# Nanobody variants against phosphodiesterase I

The target was phosphodiesterase I from Pseudomonadota.

Target sequence, possibly a single domain: MPRLRRKLGGPPIKRAAPREMQRLDLQLPKTDPALSVEFYVQAHLAEDSAPVHYVENSLVNSLFGLLCWPAIFAPLPGAFFHPFQRGPVDLLSEDFHDRRADLFQACLAELDDGRYRQTIRERYAAKWGLQSPFVFWSVLSEELLEQALDCLPAEHLKHWFNRLLLDIKANRAGMPDLIQFWPQQKTYRMIEVKGPGDRLQDNQLRWLEFCHEHQMPIAVCYVQWAEQDA

Starting nanobody, numbered sequentially along the chain: EVQLVESGGGVVQPGGSLRLSCAASGFPFRVQLTAWYRQAAGIERELIASINNLGSASYVDSVKGRFTISRDNSENTMYLQMNSLRAEDTGLYYCARILVSDNEPDYWGQGTLVTVSS

Predicted structure:
Amino acid sequence: MPRLRRKLGGPPIKRAAPREMQRLDLQLPKTDPALSVEFYVQAHLAEDSAPVHYVENSLVNSLFGLLCWPAIFAPLPGAFFHPFQRGPVDLLSEDFHDRRADLFQACLAELDDGRYRQTIRERYAAKWGLQSPFVFWSVLSEELLEQALDCLPAEHLKHWFNRLLLDIKANRAGMPDLIQFWPQQKTYRMIEVKGPGDRLQDNQLRWLEFCHEHQMPIAVCYVQWAEQDA
Amino acid sequence: EVQLVESGGGVVQPGGSLRLSCAASGFPFRVQLTAWYRQAAGIERELIASINNLGSASYVDSVKGRFTISRDNSENTMYLQMNSLRAEDTGLYYCARILVSDNEPDYWGQGTLVTVSS
């Protein structure tokens, strides 16, 4: 049977009212031209009670990789040919999830009863440094991990991981540069940073739409450089 | 050009201490994720510690509590303080710059040798 062509663009997006998507506008002094705009925003927004991490795609992918490790590395026929593979050879195939559906379901079920936190902690310690197609060990510090487990609702993780499983190739990218946590309130905000003249890319727009659909806290931060003092 | 230069390796008895340094140049060190790797004979390089631009560190279990990674942005230098050294810590120690987007080193130092033997 001919393969059904995936419809590009999907249905028209009904634009939400502007205040449902948070916008931050900052004027910042450009004190060091070697520093990226994300660094200025990270430094400006961080507080002792509200740390900010530079993560890009790493946090979402790493938490998925840790929780779902048994499904990702399941020794299915044809998935592993060599002992030193970084991951399964069918990772980007259309049937990757379907071949492992029961295994992924078992992993994701831990989000329903809260076991995922201890599972992720134990796997972080036991697997640290092993090659993985999802886990960004150098970025995922213990501090970042603990704040994420404390501040990210299980429902939001479930939506993130189901989105990844829909289309790993398309959905592994486009996440915001920064994440801010409020440990006392157990909340968070993702922050996409745009310097002067930068525009949101299509994959970033898709992530924003996804967050809006599921009421996940996200902001777009537009930076303008302040004039230097004479 | 990007350069990473390790120093501080040497021969030490079990239980001893060494401090490794990685002097960085040619890039904005203070905003980069950097890490220490080690390579024992016959083994691939293994990530043992990393530190981000905010000073947050992570470690492999085998060195936790014994090794401390740190950075000095004013000197563009990353450090690895190694205490309670064991024979299995013997190897070449490399500093690396890590691309956050790819979680992979894109530049390496030349390595400094650490030998732990009686």

All structures and outcomes described here were computed from predictions of the binding interface, not measured.

## Ala57Tyr + Ile98Ser + Asn103Met

In the starting nanobody, the first parent, CDR3 residues Ile98 and Asn103 lay against target Ser138 and Phe136, respectively; Ala57 in CDR2 had no stable partner. Mutating all three was computed to be unfavorable. No reliable binding pose emerged, possibly because the CDR3 contacts were disturbed.

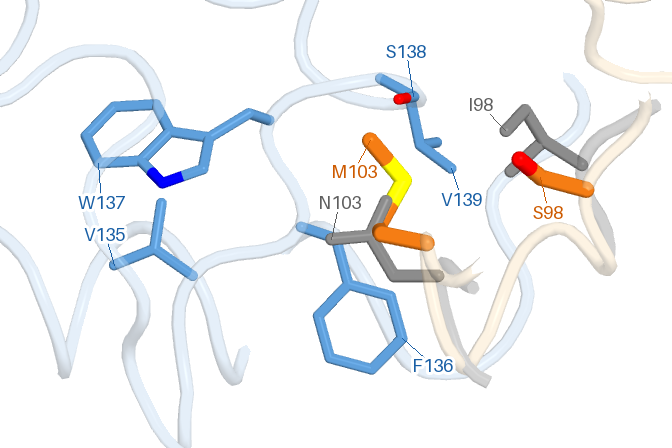
Asn103Met and Ile98Ser overlaid on the parent's pose near target Val135 to Val139, with old side chains gray, new ones orange and target residues blue. These views use one predicted model apiece and draw its polar contacts as dashes; the description keeps to bonds found in a majority of the models.

## Arg30Leu + Ala57Lys

Arg30 in CDR1 formed a salt bridge with target Asp32 and touched Leu35. With leucine there and lysine replacing the unengaged Ala57, the modelled interface was essentially unchanged, and the parent stayed. Leu30 met target Leu35 and Phe39, so hydrophobic packing may have offset the lost charge pair. Lys57 found no lasting contact.

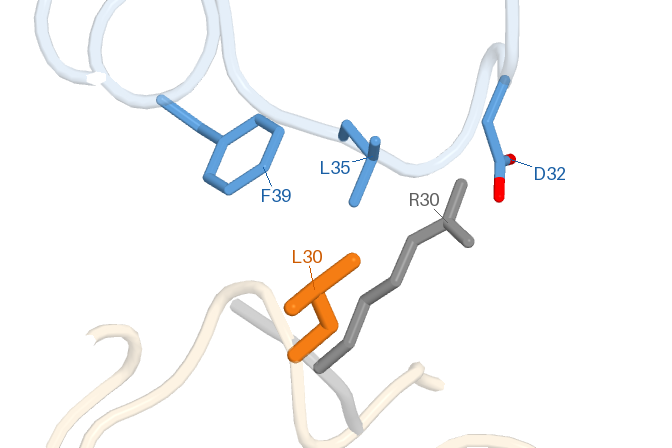
Arg30Leu beside target Asp32, Leu35 and Phe39.

## Ala57Thr + Asp102Thr

Threonine replaced both Ala57 and CDR3 residue Asp102, which only grazed target Phe136. The modelled interface improved, and this candidate became the parent. Thr57 brushed target Ser141 and Glu142, Thr102 remained marginal, and binder Ile98 lost its packing against target Ser138. These contacts did not explain the gain.

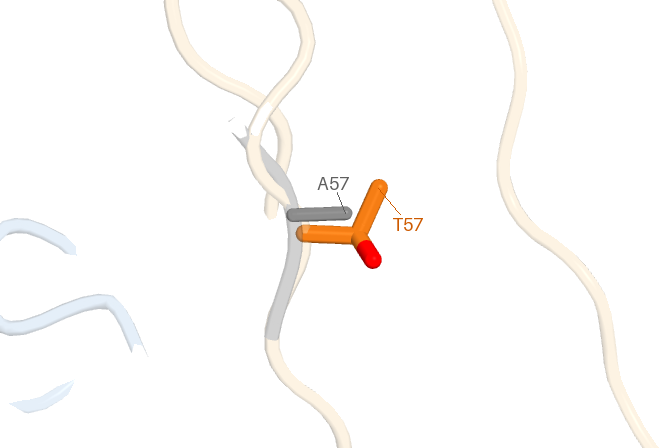
Ala57Thr, with no target residue near enough to be drawn.

## Ser50Trp + Ser101Tyr

Aromatic residues replaced Ser50 in CDR2, which rested on target Ser138, and Ser101 in CDR3, which skimmed target Glu56, Asn57 and Phe136. The modelled interface deteriorated sharply. The nanobody could not be placed with confidence, suggesting that at least one site lacked room for a ring.

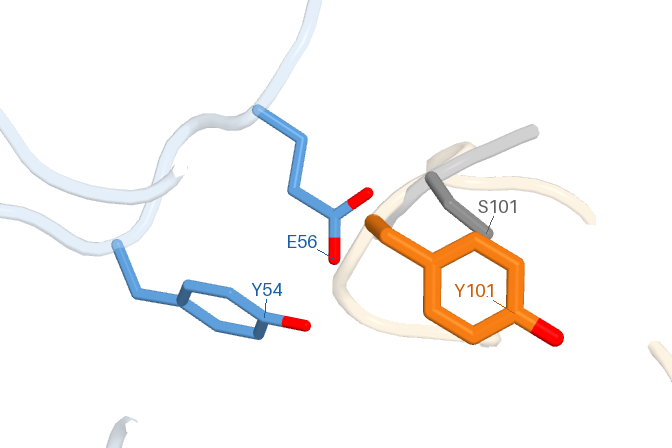
Ser101Tyr overlaid on the parent's pose near target Tyr54 and Glu56.

## Ser50Met + Asn53Leu

This CDR2 pair altered Ser50, next to target Ser138, and Asn53, which hydrogen-bonded to target Gln42. It was computed to be highly unfavorable, with no dependable pose. Leucine cannot make that hydrogen bond, and methionine may have been too long for position 50.

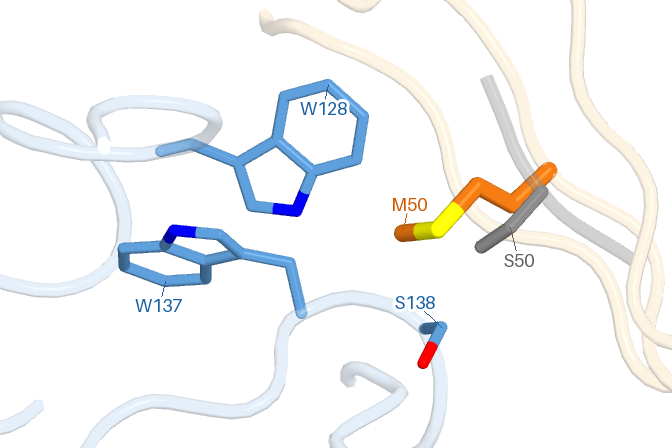
Ser50Met with target Trp128, Trp137 and Ser138.

## Leu33Trp + Ser58Arg + Val100Gly

Leu33 in CDR1 contacted target Ser138 and Val139, while Ser58 in CDR2 hydrogen-bonded to target Tyr124 and touched Trp128. Val100 in CDR3 covered target Tyr54, Val55, Glu56 and Val139. On replacing all three, the modelled interface deteriorated greatly and the pose became uncertain. Crowding, lost packing or both could have been responsible.

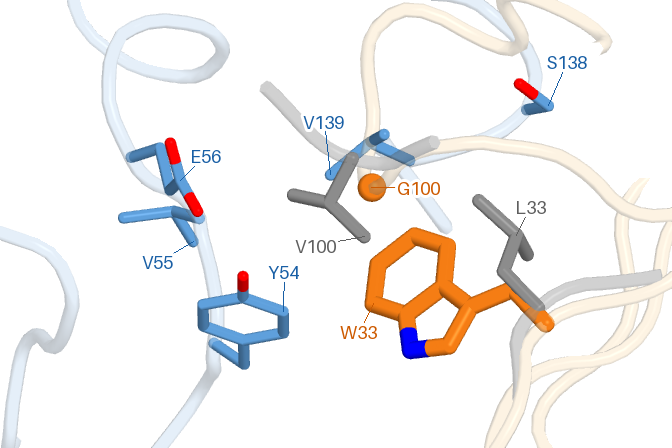
Val100Gly and Leu33Trp overlaid on the parent's pose near target Tyr54 to Glu56, Ser138 and Val139.

## Ser58Arg + Val100Gly

The same mutations of Ser58, beside target Trp128, and Val100, beside target Tyr54, were made with Leu33 intact. They were computed to be strongly unfavorable and again gave no trustworthy pose, so the damage did not require Trp33. Glycine may have left a hydrophobic gap, or arginine may have crowded the target's aromatic rings.

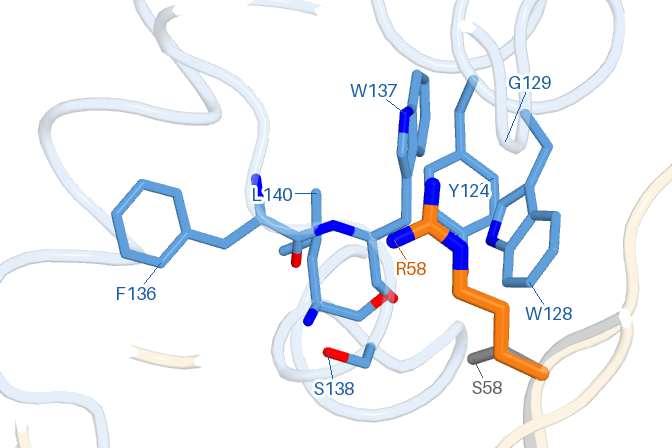
Ser58Arg overlaid on the parent's pose, with target residues including Tyr124, Trp128 and Trp137.

## Leu33Ser + Val100Met + Asn103Leu

Binder Leu33 and Val100 shared target Val139, while Asn103 touched target Phe136 and, in this parent, hydrogen-bonded to Ser138. Changing them together made the modelled interface deteriorate severely. No pose was convincing, perhaps because serine offered less hydrophobic surface and leucine no side-chain hydrogen bond.

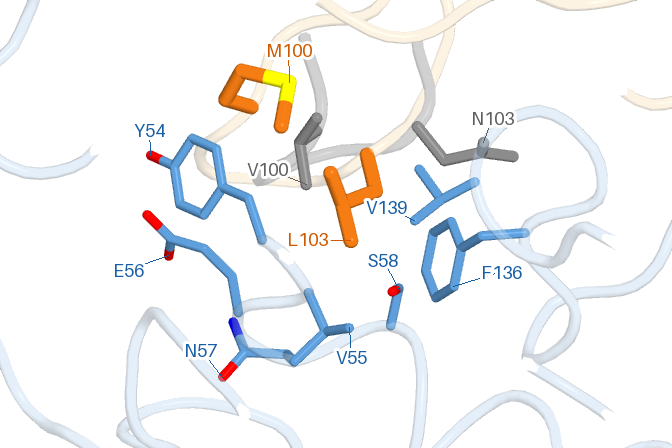
Asn103Leu and Val100Met with target Tyr54 to Ser58, Phe136 and Val139.

## Pro28Leu + Ser56Tyr

Pro28 in CDR1 sat against target Ala34 and Leu35, and Ser56 in CDR2 hydrogen-bonded to target Glu143. Their replacement was computed to be unfavorable. Leu28 merely grazed target Asp32, while Tyr56 leaned on target His53 and Glu143 without the hydrogen bond. The added bulk apparently did not repay the lost contacts.

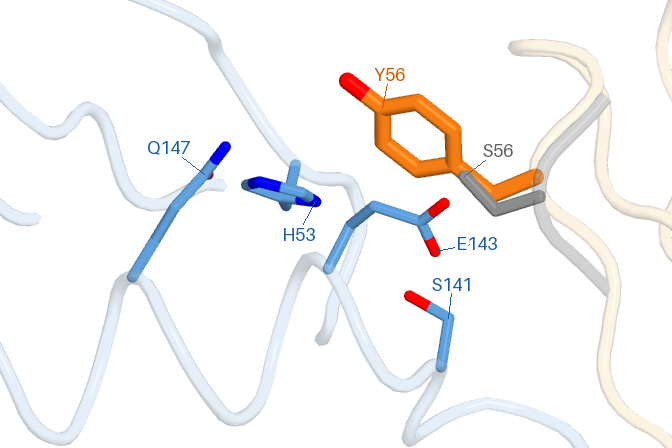
Ser56Tyr among target His53, Ser141, Glu143 and Gln147.

## Leu54Asp + Ser58Lys + Asn103Asp

Charges were introduced at Leu54 in CDR2, loosely adjoining target Gln42, Val52 and His53; at Ser58, bonded to target Tyr124; and at Asn103, bonded to target Ser138. The modelled interface deteriorated, and the pose shifted.

Asp103 gained hydrogen bonds to the target backbone from Trp137 to Val139. Asp54 bonded to target Ser141 but approached the like-charged Glu143, Lys58 lacked the Tyr124 bond, and binder Arg30 lost its salt bridge. Those costs may have outweighed the new bonds.

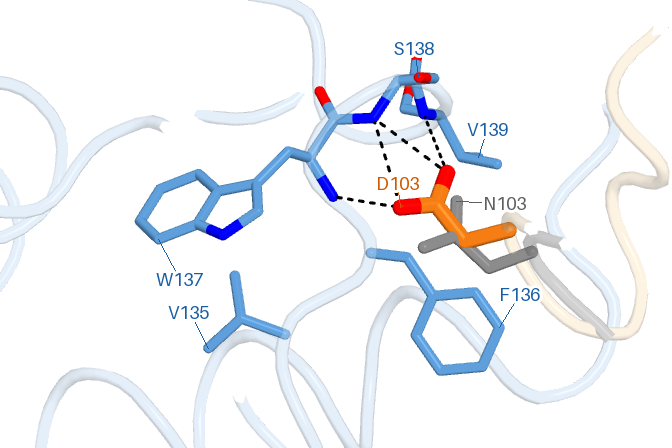
Asn103Asp beside target Val135 to Val139.

## Arg30Leu + Asn103Ile

Aliphatic residues replaced Arg30, paired with target Asp32, and Asn103, which engaged target Phe136 and Ser138. The result was computed to be very unfavorable, and no secure pose was found. Because Arg30Leu had been tolerated in an earlier combination, losing the polar group at position 103 was the likelier cause.

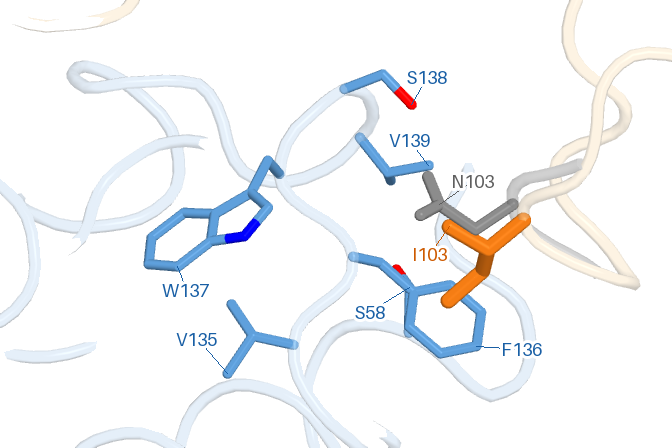
Asn103Ile overlaid on the parent's pose near target Ser58 and Val135 to Val139.

## Leu33Tyr + Asn103Tyr

Tyrosine was placed at Leu33 and Asn103, both of which contacted the target loop around Ser138. The modelled interface deteriorated steeply, leaving the pose unresolved. One or both phenol rings may have fitted poorly against this loop.

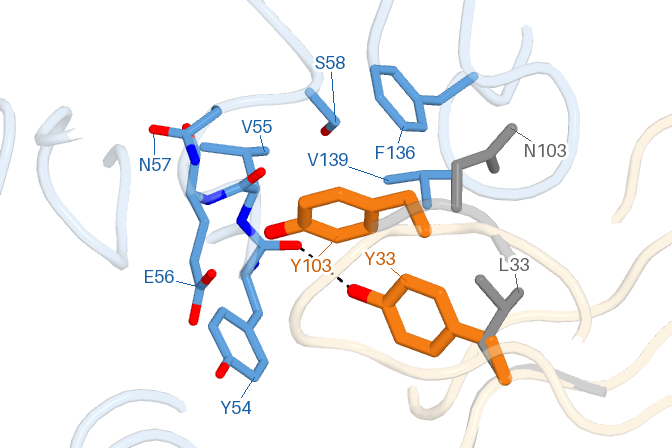
Asn103Tyr and Leu33Tyr with target Tyr54 to Ser58, Phe136 and Val139.

## Ser50Thr + Val100Leu + Asn103Asp

This candidate changed Ser50, on target Ser138; Val100, on target Tyr54 to Glu56 and Val139; and Asn103, on target Phe136 and Ser138. The modelled interface improved greatly, and all three mutations were carried forward.

Thr50 reached target Trp128 as well as Ser138, and Leu100 kept target Tyr54 and Glu56. Asp103 retained its predecessor's contacts and added hydrogen bonds to the target backbone at Trp137 and Ser138. Elsewhere, binder Glu44 and Asn52 engaged target Phe84 and Val139, respectively, while Asn53 released target Gln42. A carboxylate suits backbone NH groups and a methyl suits an aromatic face, so both plausibly helped, although no mutation was tested alone.

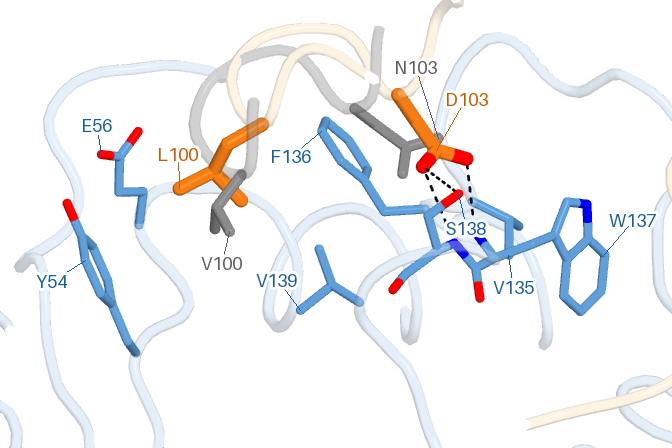
Asn103Asp and Val100Leu with target Tyr54, Glu56 and Val135 to Val139.

## Thr102Glu + Asp103Phe

In the new parent, the backbone of Thr102 hydrogen-bonded to target Arg86, and Asp103 held target Phe136 to Ser138. Mutating both was computed to be deeply unfavorable. No credible pose remained, probably in part because phenylalanine could not replace the carboxylate's hydrogen bonds.

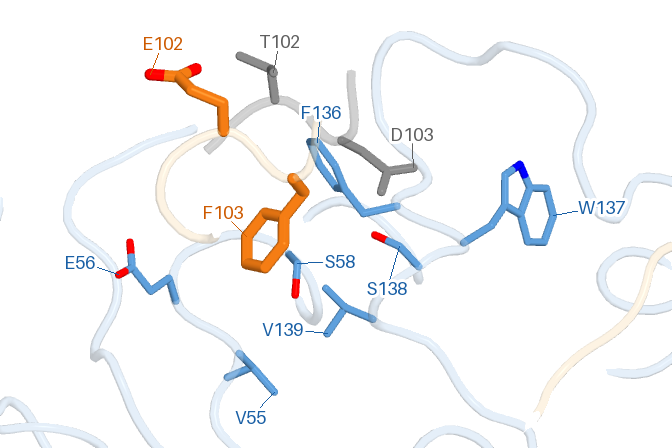
Asp103Phe and Thr102Glu with target residues including Glu56 and Phe136 to Val139.

## Leu33Ile + Ser101Leu

Leu33 lay against target Ser138 and Val139, whereas Ser101 scarcely reached target Phe136. With isoleucine and leucine in their places, the modelled interface deteriorated sharply. Ile33 kept the same partners, Leu101 met target Glu56, and binder Asn52 lost its packing against target Val139. These modest changes did not account for so large a decline.

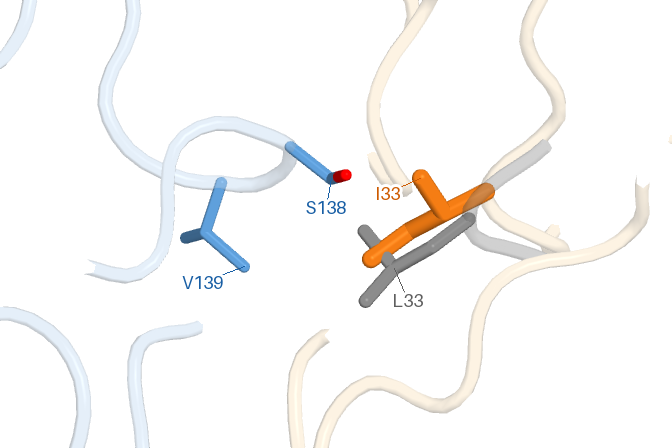
Leu33Ile beside target Ser138 and Val139.

## Ile51His + Ile98Tyr

Ile51 in CDR2 lightly touched target Ser138, against which Ile98 also rested in this parent. Exchanging them was computed to be roughly neutral, so the parent was retained. Tyr98 preserved the contact and His51 had no consistent partner, suggesting that neither isoleucine was essential.

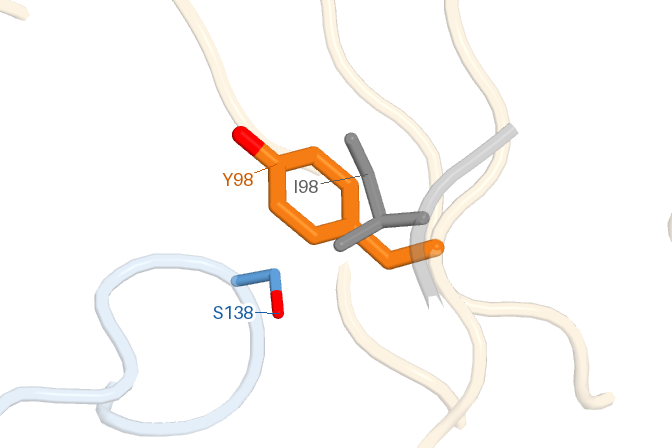
Ile98Tyr next to target Ser138.

## Leu33Phe + Leu100Val

Leu33, on target Ser138 and Val139, became phenylalanine, while Leu100, on target Tyr54 and Glu56, reverted to valine. The modelled interface improved, and both mutations were kept.

Phe33 and Val100 each contacted target Tyr54 and Val139, suggesting a better-fitted hydrophobic cluster, though their contributions were not separated. Binder Asn53 regained its bond to target Gln42, and Thr57 made a backbone-to-backbone hydrogen bond with target Glu142, while Asn52 let go of target Val139.

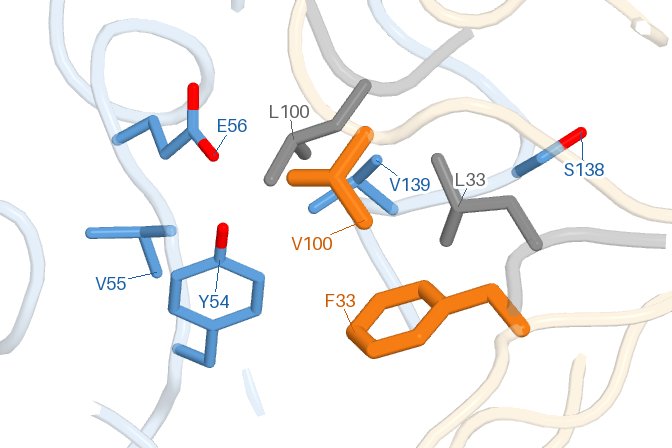
Leu100Val and Leu33Phe with target Tyr54 to Glu56, Ser138 and Val139.

## Leu33Phe + Ser50Thr + Ala57Thr + Asp102Thr + Asn103Asp

The best candidate overall carried these five mutations. Its interface was confidently predicted and computed to be far more favorable than the starting one.

Final sequence: EVQLVESGGGVVQPGGSLRLSCAASGFPFRVQFTAWYRQAAGIERELIATINNLGSTSYVDSVKGRFTISRDNSENTMYLQMNSLRAEDTGLYYCARILVSTDEPDYWGQGTLVTVSS

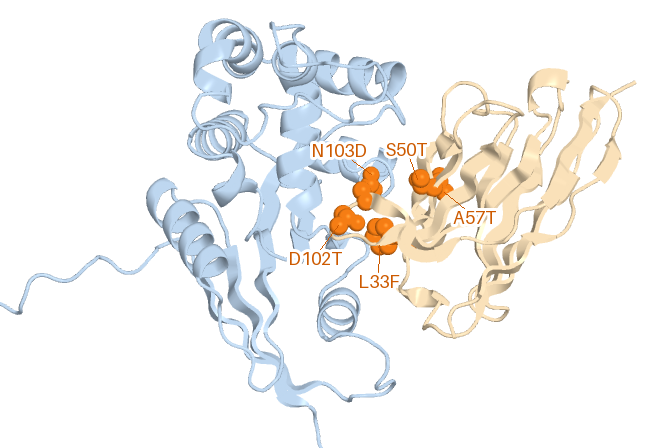
The final complex, with the target pale blue, the binder pale orange and side chains that differ from the start as orange spheres.

## What the predictions favored

Against the target loop from Phe136 to Val139, the predictions favored a small hydrogen-bond acceptor at binder position 103, preferably aspartate. Nonpolar Phe33 and Val100 covered target Tyr54 and Val139, while compact Thr50 and Ser58 joined framework Leu47 and Val60 around target Trp128. Binder Pro28 and Val31 covered target Leu35. Polar pairs completed the site: binder Asn53 and Ser56 hydrogen-bonded to target Gln42 and Glu143, and binder Lys64 and Glu104 formed salt bridges with target Glu142 and Arg86.

The predictions disfavored candidates with hydrophobic or aromatic residues at binder position 103, bulk at 50 or 101, long cations at 58, glycine or methionine at 100, or Leu28 with Tyr56. At 33, only leucine and phenylalanine appeared in favorable candidates. Because every mutation was made alongside others, these preferences for single positions remain inferences.